The target was a nucleotide-binding alpha-beta plait protein from Asteraceae, possibly a single domain of it.

Target sequence: MSWLLQVLLQGIPPNATIEDIERFLAGCDYDSSNIRLFFRQGASGSIRMALVNFLTPTAAMSAMITKNRGFCYNNQISMHVLQ

Starting antibody Fv, numbered sequentially along each chain: VH: EVQLVESGGSVVQPGRALRLSCAASGITFSDYNMYWVRQAPGKGLEWLGVILYDGRRTYYADSVKGRFTISRDNSKNTLYLQMNSLRIEDTAVYYCAKDLEPSEDIDARMDVWGQGTTVTVSS VL: QSVLTQPRSVSGSPGQSVTISCTGTSSDVLDDFDVSWYQQHPGKAPKFMIYDDSKRPSGVPDRFSGSKSGNTASLIISGLQAEDEADYYCSSETLRQPVVFGGGTQLTVL

Modelled complex:
């Protein structure tokens, strides 16, 4: 397994673009070529998410400390480190 | 009528490079994410990668990451696959496919496929 | 190794129905993500048959239907015809990969 540390962003506005995610993550050391936006099906309908690869575990943890529960437009974003 | 036509497949030796093209017509090419998928003889479909509509982001399968590069030229309605350091196991028919709808999402709904171009890697 | 498991082969007689299954091998694959199905005749490109679990593209006969329950998706082919003899692939996504294919199922019409 050779991928970077991945962080899942939840609560993204349904119409958010990749640029909106980049703006939310301004100042973080993430892999800008590898942001993936998608919908996940939940019990109450579709949930907008983004998966972001970070360059190092330290960069991911720094982003968690500084950006978790921050806002993208009017939406509060929860961030989740995968594995 | 939407049409995708792959080209550039040939017989090459291991370690060489090859560039495939996929020409699109009948759509506004710059609206759609585009996929490369291959199929080795007698095997199933293998997703290789996807490039977003504006060419700014690409995603690769682990099996080809670092060796293959996907690009697009929206002014020429053309998708490309640059294959470097080719191996015998890269022998396959290579397909391009388009996403069903304009979207920044990648959801594996490939509604139009090309006919495929054959790459054979042998000494 | 595919995270989507399909039977290697299924068979049916003309006029009968068959079901081809597609099961996620890890948690939160098919339950959380939509499934597409593709048909492939020998020497031909895959054809888009079902998307968003159960929707048919224009031109696909209504004897092809799709469903999903939990982590298992199904392609149901009723009123089997000789031309339905082909390979069938499911596809979906996972949290880590935007595109995965099942291993494929060979349908034989006897």
């Amino acid at each position: 397994m050779s991928w970077l540390l991945q962080v899942l962003l939840q609560g993204i506005p349904p119409n958010a673009t990749i640029e909106d995610i980049e703006r939310f993550l301004a100042g973080c050391d993430y892999d800008s070529s590898n942001i993936r936006l998608f919908f996940r099906q939940g019990a109450s309908g579709s949930i907008r998410m983004a998966l972001v690869n970070f360059l190092t575990p330290t960069a991911a943890m720094s982003a968690m400390i500084t950006k978790n529960r921050g806002f993208c437009y009017n939406n509060q974003i929860s961030m989740h480190v995968l594995q | 009528e939407v049409q995708l036509v792959e080209s550039g497949g040939s017989v090459v030796q291991p370690g060489r490079a090859l560039r495939l093209s996929c020409a699109a017509s009948g759509i506004t090419f710059s609206d759609y994410n585009m996929y490369w998928v291959r199929q080795a003889p007698g095997k199933g479909l293998e997703w290789l990668g996807v490039i977003l509509y504006d060419g700014r982001r690409t995603y690769y399968a682990d099996s080809v990451k670092g060796r293959f590069t996907i690009s697009r030229d929206n002014s020429k309605n053309t998708l490309y696959l640059q294959m470097n350091s080719l191996r015998i196991e890269d022998t396959a028919v290579y397909y391009c496919a388009k996403d069903l709808e304009p979207s920044e999402d990648i959801d594996a709904r490939m509604d139009v496929w090309g006919q495929g171009t054959t790459v054979t890697v042998s000494s | 190794q595919s995270v989507l498991t399909q039977p290697r082969s299924v068979s049916g007689s003309p006029g009968q129905s068959v079901t081809i299954s597609c099961t996620g091998t890890s948690s939160d694959v098919l339950d959380d993500f939509d499934v597409s199905w593709y048909q492939q005749h020998p020497g031909k490109a895959p054809k888009f048959m079902i998307y968003d679990d159960s929707k048919r593209p224009s031109g696909v006969p209504d004897r092809f239907s799709g469903s999903k329950s939990g982590n298992t998706a199904s392609l149901i082919i009723s009123g089997l015809q000789a031309e339905d003899e082909a390979d069938y692939y499911c596809s979906s996504e996972t949290l880590r990969q935007p595109v995965v294919f099942g291993g494929g199922t060979q349908l034989t019409v006897l």

All structures and outcomes here were computed predictions, not laboratory measurements.

The first step was heavy-chain R57K. Arg57 lay against the target's Ile18 and Ser33, formed a salt bridge with Glu22 and hydrogen-bonded to the Ser32 backbone. With this mutation, predicted affinity fell. No reliable pose emerged, but the result suggested that positive charge alone was insufficient here.

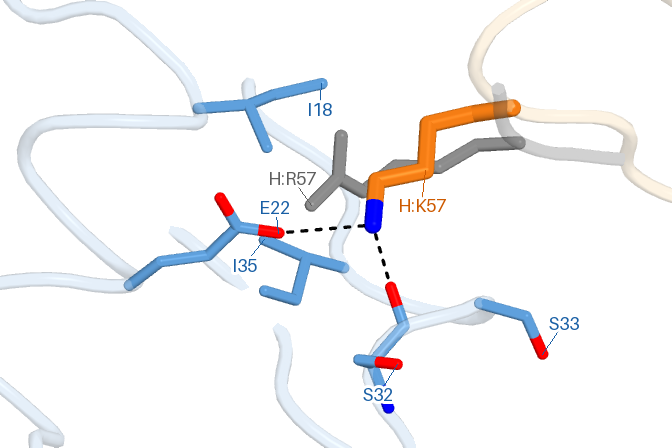
Heavy-chain R57K, old side chain gray and new orange, with target Ile18, Glu22, Ser32, Ser33 and Ile35 in blue. Dashes in these pictures mark polar contacts in a single prediction; the description keeps to bonds found in a majority of the models.

The second step paired heavy-chain R56L with light-chain P98S. Arg56 formed salt bridges with target Glu19 and Glu22, while Pro98 rested on target Arg36. The binder bearing both was predicted to underperform the running best. Its placement was uncertain, though leucine could not have kept the charge pairing.

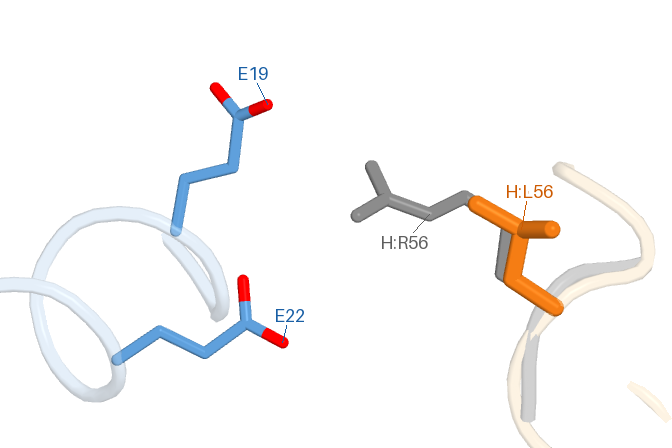
Heavy-chain R56L, overlaid on the earlier pose, with target Glu19 and Glu22.

Next came heavy-chain T58E and light-chain D32E. Thr58 grazed target Ser33; Asp32 packed and formed a salt bridge with target Arg40, and bonded backbone to backbone with Gln41. Once both mutations were in, expected affinity was about unchanged, and neither was kept. Glu58 found no steady partner. Glu32 lost the salt bridge but retained the other contacts, hinting that the charge pair was dispensable.

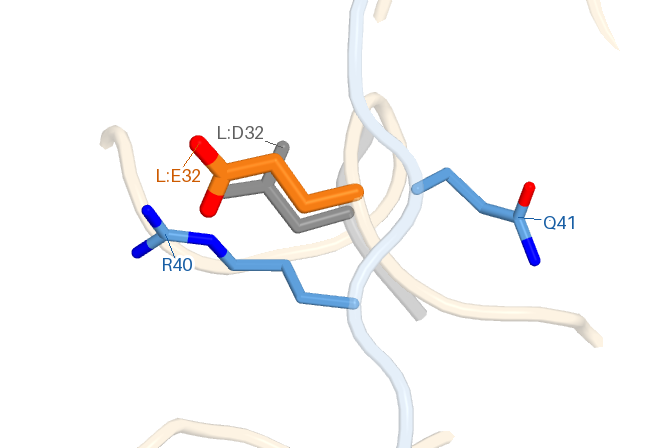
Light-chain D32E with target Arg40 and Gln41.

The fourth step, heavy-chain R57N, again replaced the arginine touching target Ile18, Glu22, Ser32 and Ser33. With it, predicted affinity rose, giving a new running best. Asn57 gave up the salt bridge but hydrogen-bonded to the backbones of Ser32 and Ser33, and heavy-chain Thr58 gained a backbone hydrogen bond to target Asn34. A short amide probably let the binder settle closer to this target loop.

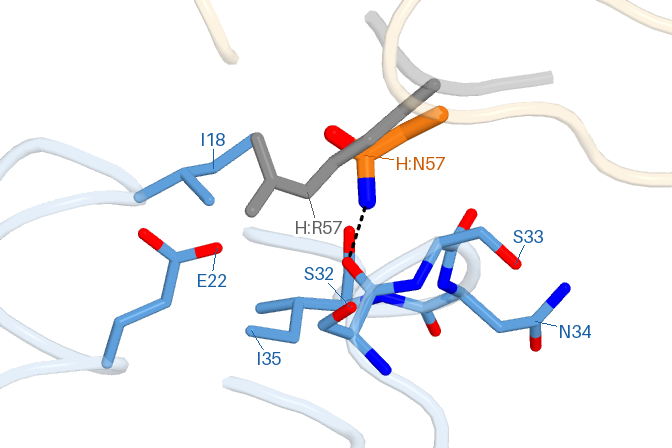
Heavy-chain R57N with target Ile18, Glu22 and Ser32 through Ile35.

Light-chain D34S and P98R followed, replacing an aspartate that brushed target Gln41 and the proline on Arg36. This binder was predicted to fall far short of the running best, and had no dependable pose. Repulsion between the new arginine and Arg36 was one possible cause, though the mutations were not separated.

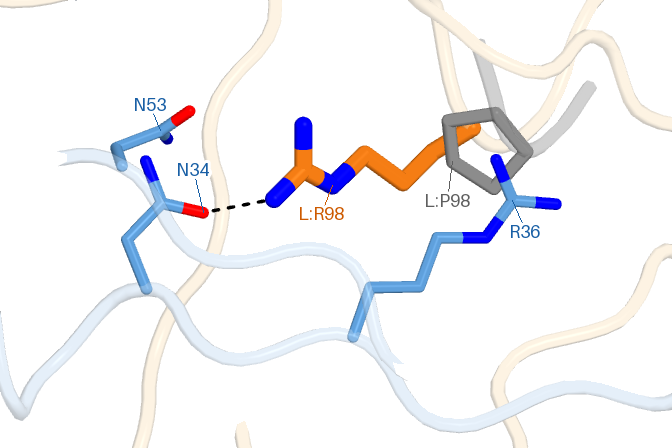
Light-chain P98R with target Asn34, Arg36 and Asn53.

The sixth step combined light-chain D34Y and L95I. Asp34 scarcely reached target Gln41; Leu95 lay on Phe38 and Arg40, its backbone bonded to Arg36. Once both were in, modelled affinity was higher, and both were carried forward. Tyr34 packed on Gln41, while Ile95 kept the backbone bond and met target Leu8. The ring's reach, the new hydrophobic contact, or both may have helped.

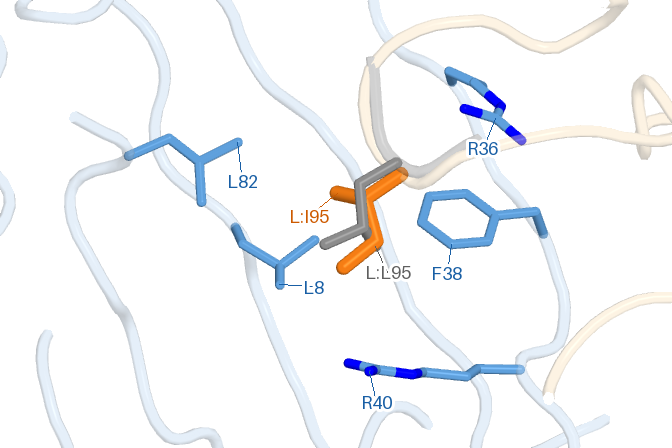
Light-chain L95I with target Leu8, Arg36, Phe38, Arg40 and Leu82.

Light-chain R96W and P98Y then replaced the residues resting on target Leu82 and Arg36, respectively. With this pair, predicted affinity dropped steeply. The complex could not be modelled with confidence; two bulky rings may have crowded the loop.

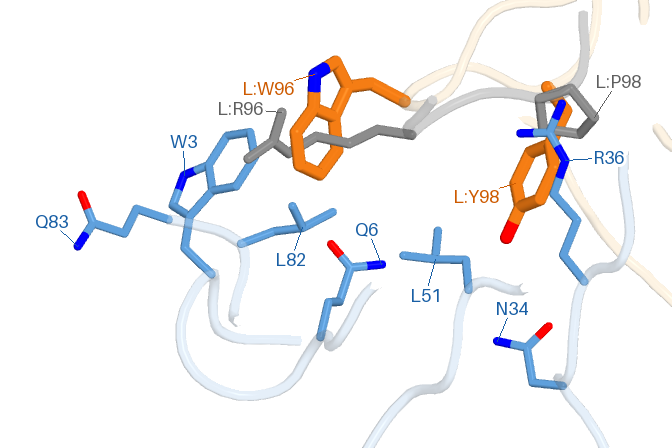
Light-chain R96W and P98Y with target residues including Trp3, Arg36 and Leu82.

The eighth step joined heavy-chain N57R to light-chain D32L. Asn57 held the backbone of target Ser32 and Ser33, and Asp32 engaged Arg40 and Gln41. The resulting binder was predicted to perform like the running best, which stood. Arg57 recovered its Glu22 salt bridge, while Leu32 kept every Asp32 contact except the salt bridge. Heavy-chain Thr58 lost backbone bonds as Asp105 and Ile106 gained contact with target Leu37, so gains may have offset losses.

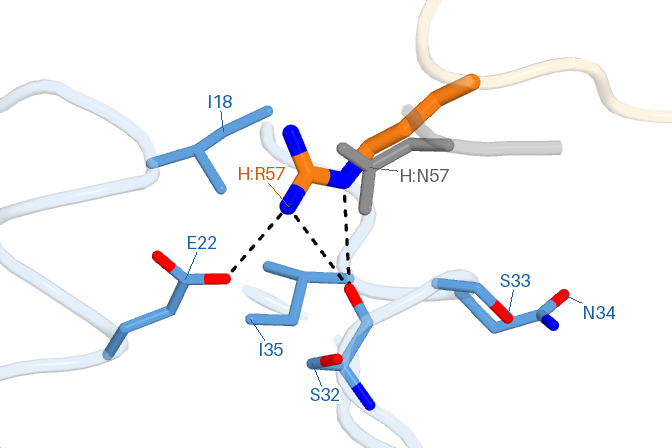
Heavy-chain N57R with target Ile18, Glu22 and Ser32 through Ile35.

Light-chain E93W and P98D came next. Both original residues touched target Arg36, Glu93 through a salt bridge. Once they were replaced, expected affinity was much lower, with no trustworthy pose. Aspartate beside Arg36 evidently did not compensate; tryptophan's bulk or the loss of proline's rigidity may have distorted the loop.

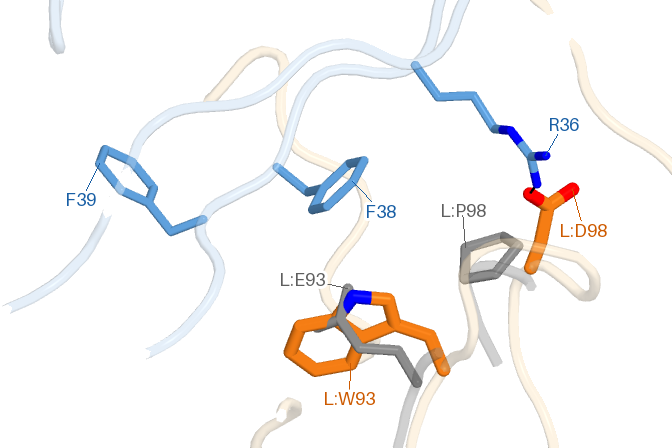
Light-chain E93W and P98D with target Arg36, Phe38 and Phe39.

The tenth step introduced heavy-chain D99A and light-chain Q97A. Asp99 had no steady target contact, and Gln97 only skimmed target Arg36. With the alanines, predicted affinity rose, and this became the running best. Neither gained a contact, but heavy-chain Asp105 now packed on target Leu37, and Ile106 packed on Arg36 and bonded backbone to backbone with Leu37. Light-chain Glu93 and Thr94 lost their bonds to Arg36. The benefit was probably indirect, with smaller side chains letting the heavy-chain loop fit against the target strand.

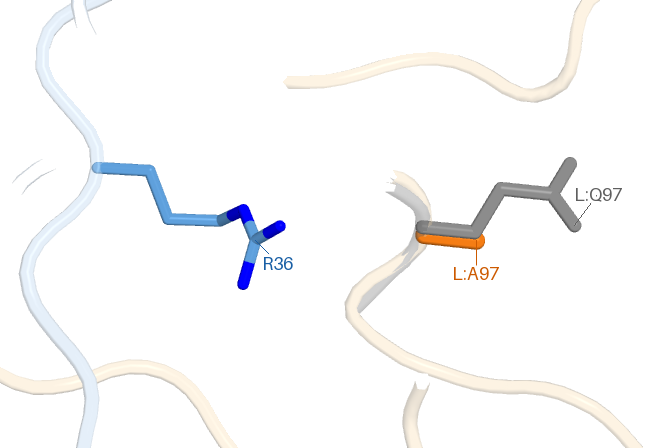
Light-chain Q97A with target Arg36.

Heavy-chain D105V was then tried with light-chain Y34S. Asp105 lay along target Leu37, Phe38 and Phe39, hydrogen-bonded to the Phe38 backbone and formed a salt bridge with Arg48. Tyr34 packed and hydrogen-bonded with target Gln41. The binder bearing these mutations was predicted to underperform the running best by a wide margin. Val105 preserved the packing but neither polar interaction, and Ser34 had no steady contact. Either loss could have been costly.

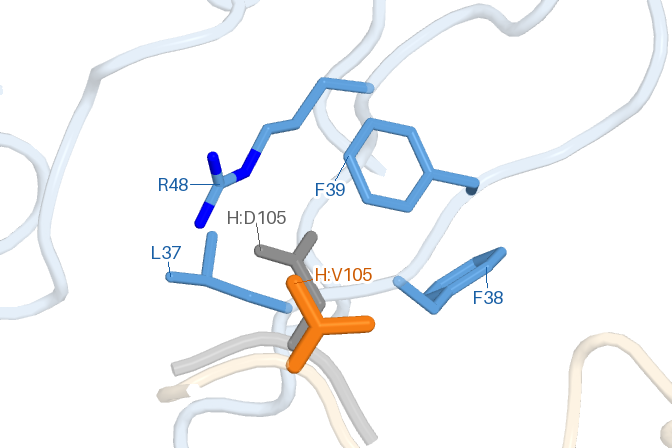
Heavy-chain D105V with target Leu37, Phe38, Phe39 and Arg48.

The twelfth step was light-chain Y34D with R96T. Tyr34 held target Gln41, while Arg96 lay on Leu82 and hydrogen-bonded to Gln6 and the Gln83 backbone. Once both were exchanged, computed affinity was lower. Asp34 and Thr96 made only glancing contacts, presumably being too short to reach as their predecessors had.

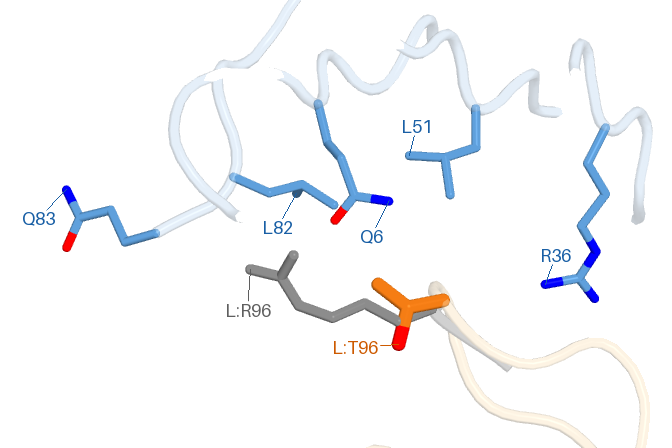
Light-chain R96T with target Gln6, Arg36, Leu51, Leu82 and Gln83.

Light-chain F33Y and P98V followed. Phe33 packed on target Phe38 and Arg40, and Pro98 on Arg36. With these mutations, predicted affinity fell sharply. Both replacements kept that packing, so their own contacts did not explain the decline. Elsewhere some hydrogen bonds formed, but heavy-chain Asn57 lost its bond to target Ser32 and light-chain Ile95 left Leu8, suggesting a shifted fit.

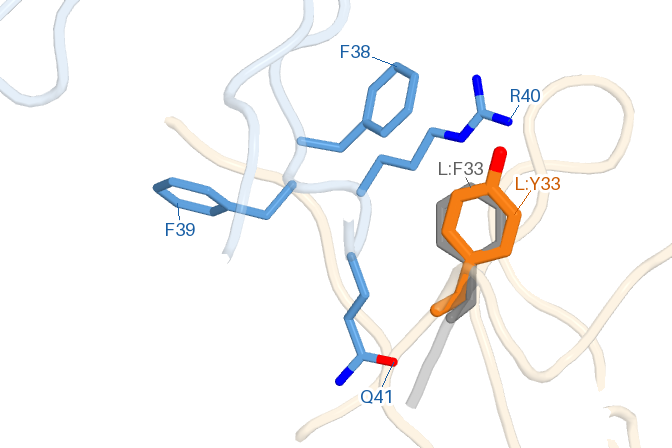
Light-chain F33Y with target Phe38, Phe39, Arg40 and Gln41.

The fourteenth step brought light-chain D31K and E93L. Asp31 brushed target Gln41, and Glu93 now only grazed Phe38 and Phe39. This binder was predicted to outperform the running best and replaced it. Lys31 had no steady contact, whereas Leu93 packed on Phe38, and light-chain Arg96 gained a backbone bond to target Arg36. Leucine plausibly suited the aromatic surface better than a carboxylate, although its contribution was not isolated.

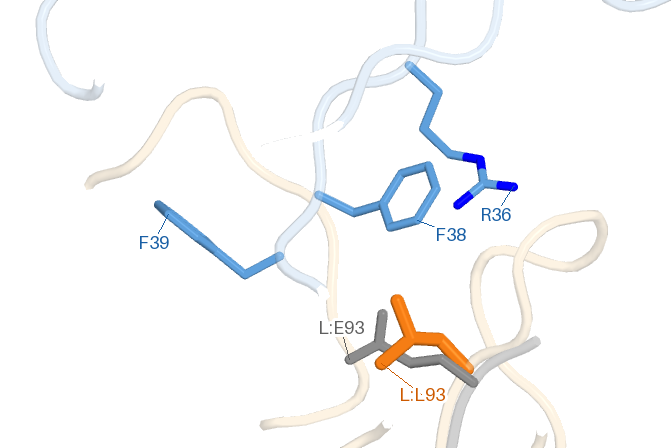
Light-chain E93L with target Arg36, Phe38 and Phe39.

Light-chain T94N and P98V then altered a threonine that skimmed target Arg36 and the proline packed against it. Once both were in, expected affinity was essentially unchanged, and the running best stood. Asn94 and Val98 touched the target only lightly; light-chain Ala97 gained packing on Arg36 and Phe38 while Ile95 lost its hold on them. Proline was thus replaceable in this setting, casting some suspicion on F33Y for the earlier decline.

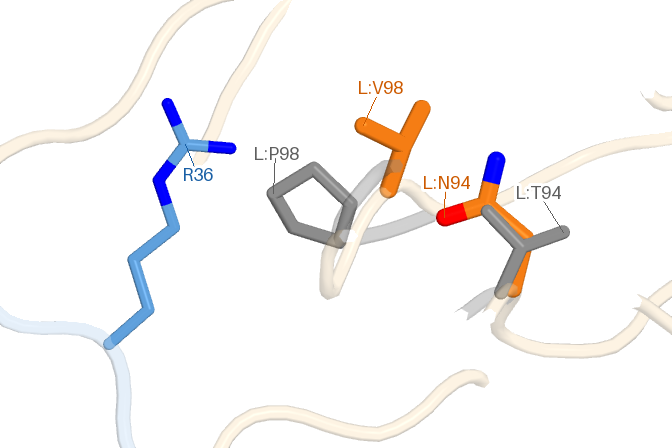
Light-chain P98V and T94N with target Arg36.

The best design came from step fourteen and carried heavy-chain R57N and D99A with light-chain D31K, D34Y, E93L, L95I and Q97A. It had a confidently modelled interface and was predicted to bind far better than the starting antibody.

Final sequence: VH: EVQLVESGGSVVQPGRALRLSCAASGITFSDYNMYWVRQAPGKGLEWLGVILYDGRNTYYADSVKGRFTISRDNSKNTLYLQMNSLRIEDTAVYYCAKALEPSEDIDARMDVWGQGTTVTVSS VL: QSVLTQPRSVSGSPGQSVTISCTGTSSDVLKDFYVSWYQQHPGKAPKFMIYDDSKRPSGVPDRFSGSKSGNTASLIISGLQAEDEADYYCSSLTIRAPVVFGGGTQLTVL

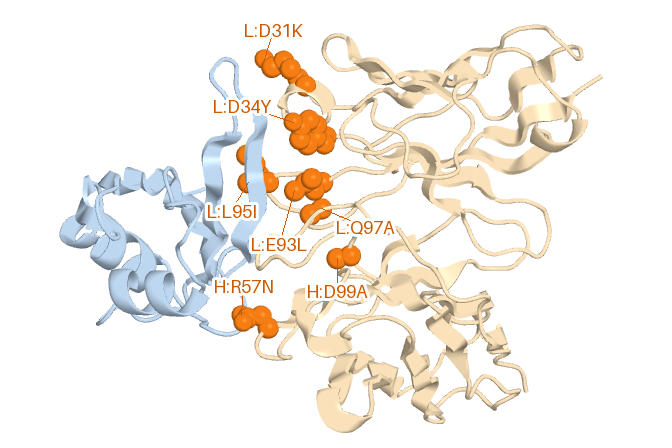
The final complex, target pale blue and binder pale orange, with side chains differing from the start as orange spheres.

The predictions favored a binder fitted along the target strand from Arg36 to Gln41. Around Phe38, they favored hydrophobic light-chain residues: Phe33, Leu93 and Ile95, which also reached Leu8. Polar anchors flanked this patch: heavy-chain Asn57 at the backbone of target Ser32 and Ser33, heavy-chain Asp105 at Arg48, light-chain Tyr34 at Gln41, and the long light-chain Arg96 at Leu82 and Gln83. Heavy-chain Tyr59 and Glu104 also bonded to target backbone but were never varied. Small residues suited heavy-chain 99 and light-chain 97, while light-chain 32 appeared to need no charge.

The predictions disfavored lysine at heavy-chain 57. With less certainty, because the mutations came in pairs, they also argued against hydrophobic replacements at heavy-chain 56 and 105, short side chains at light-chain 34 and 96, tyrosine at light-chain 33, tryptophan at light-chain 93 or 96, and polar, charged or aromatic substitutes for light-chain Pro98.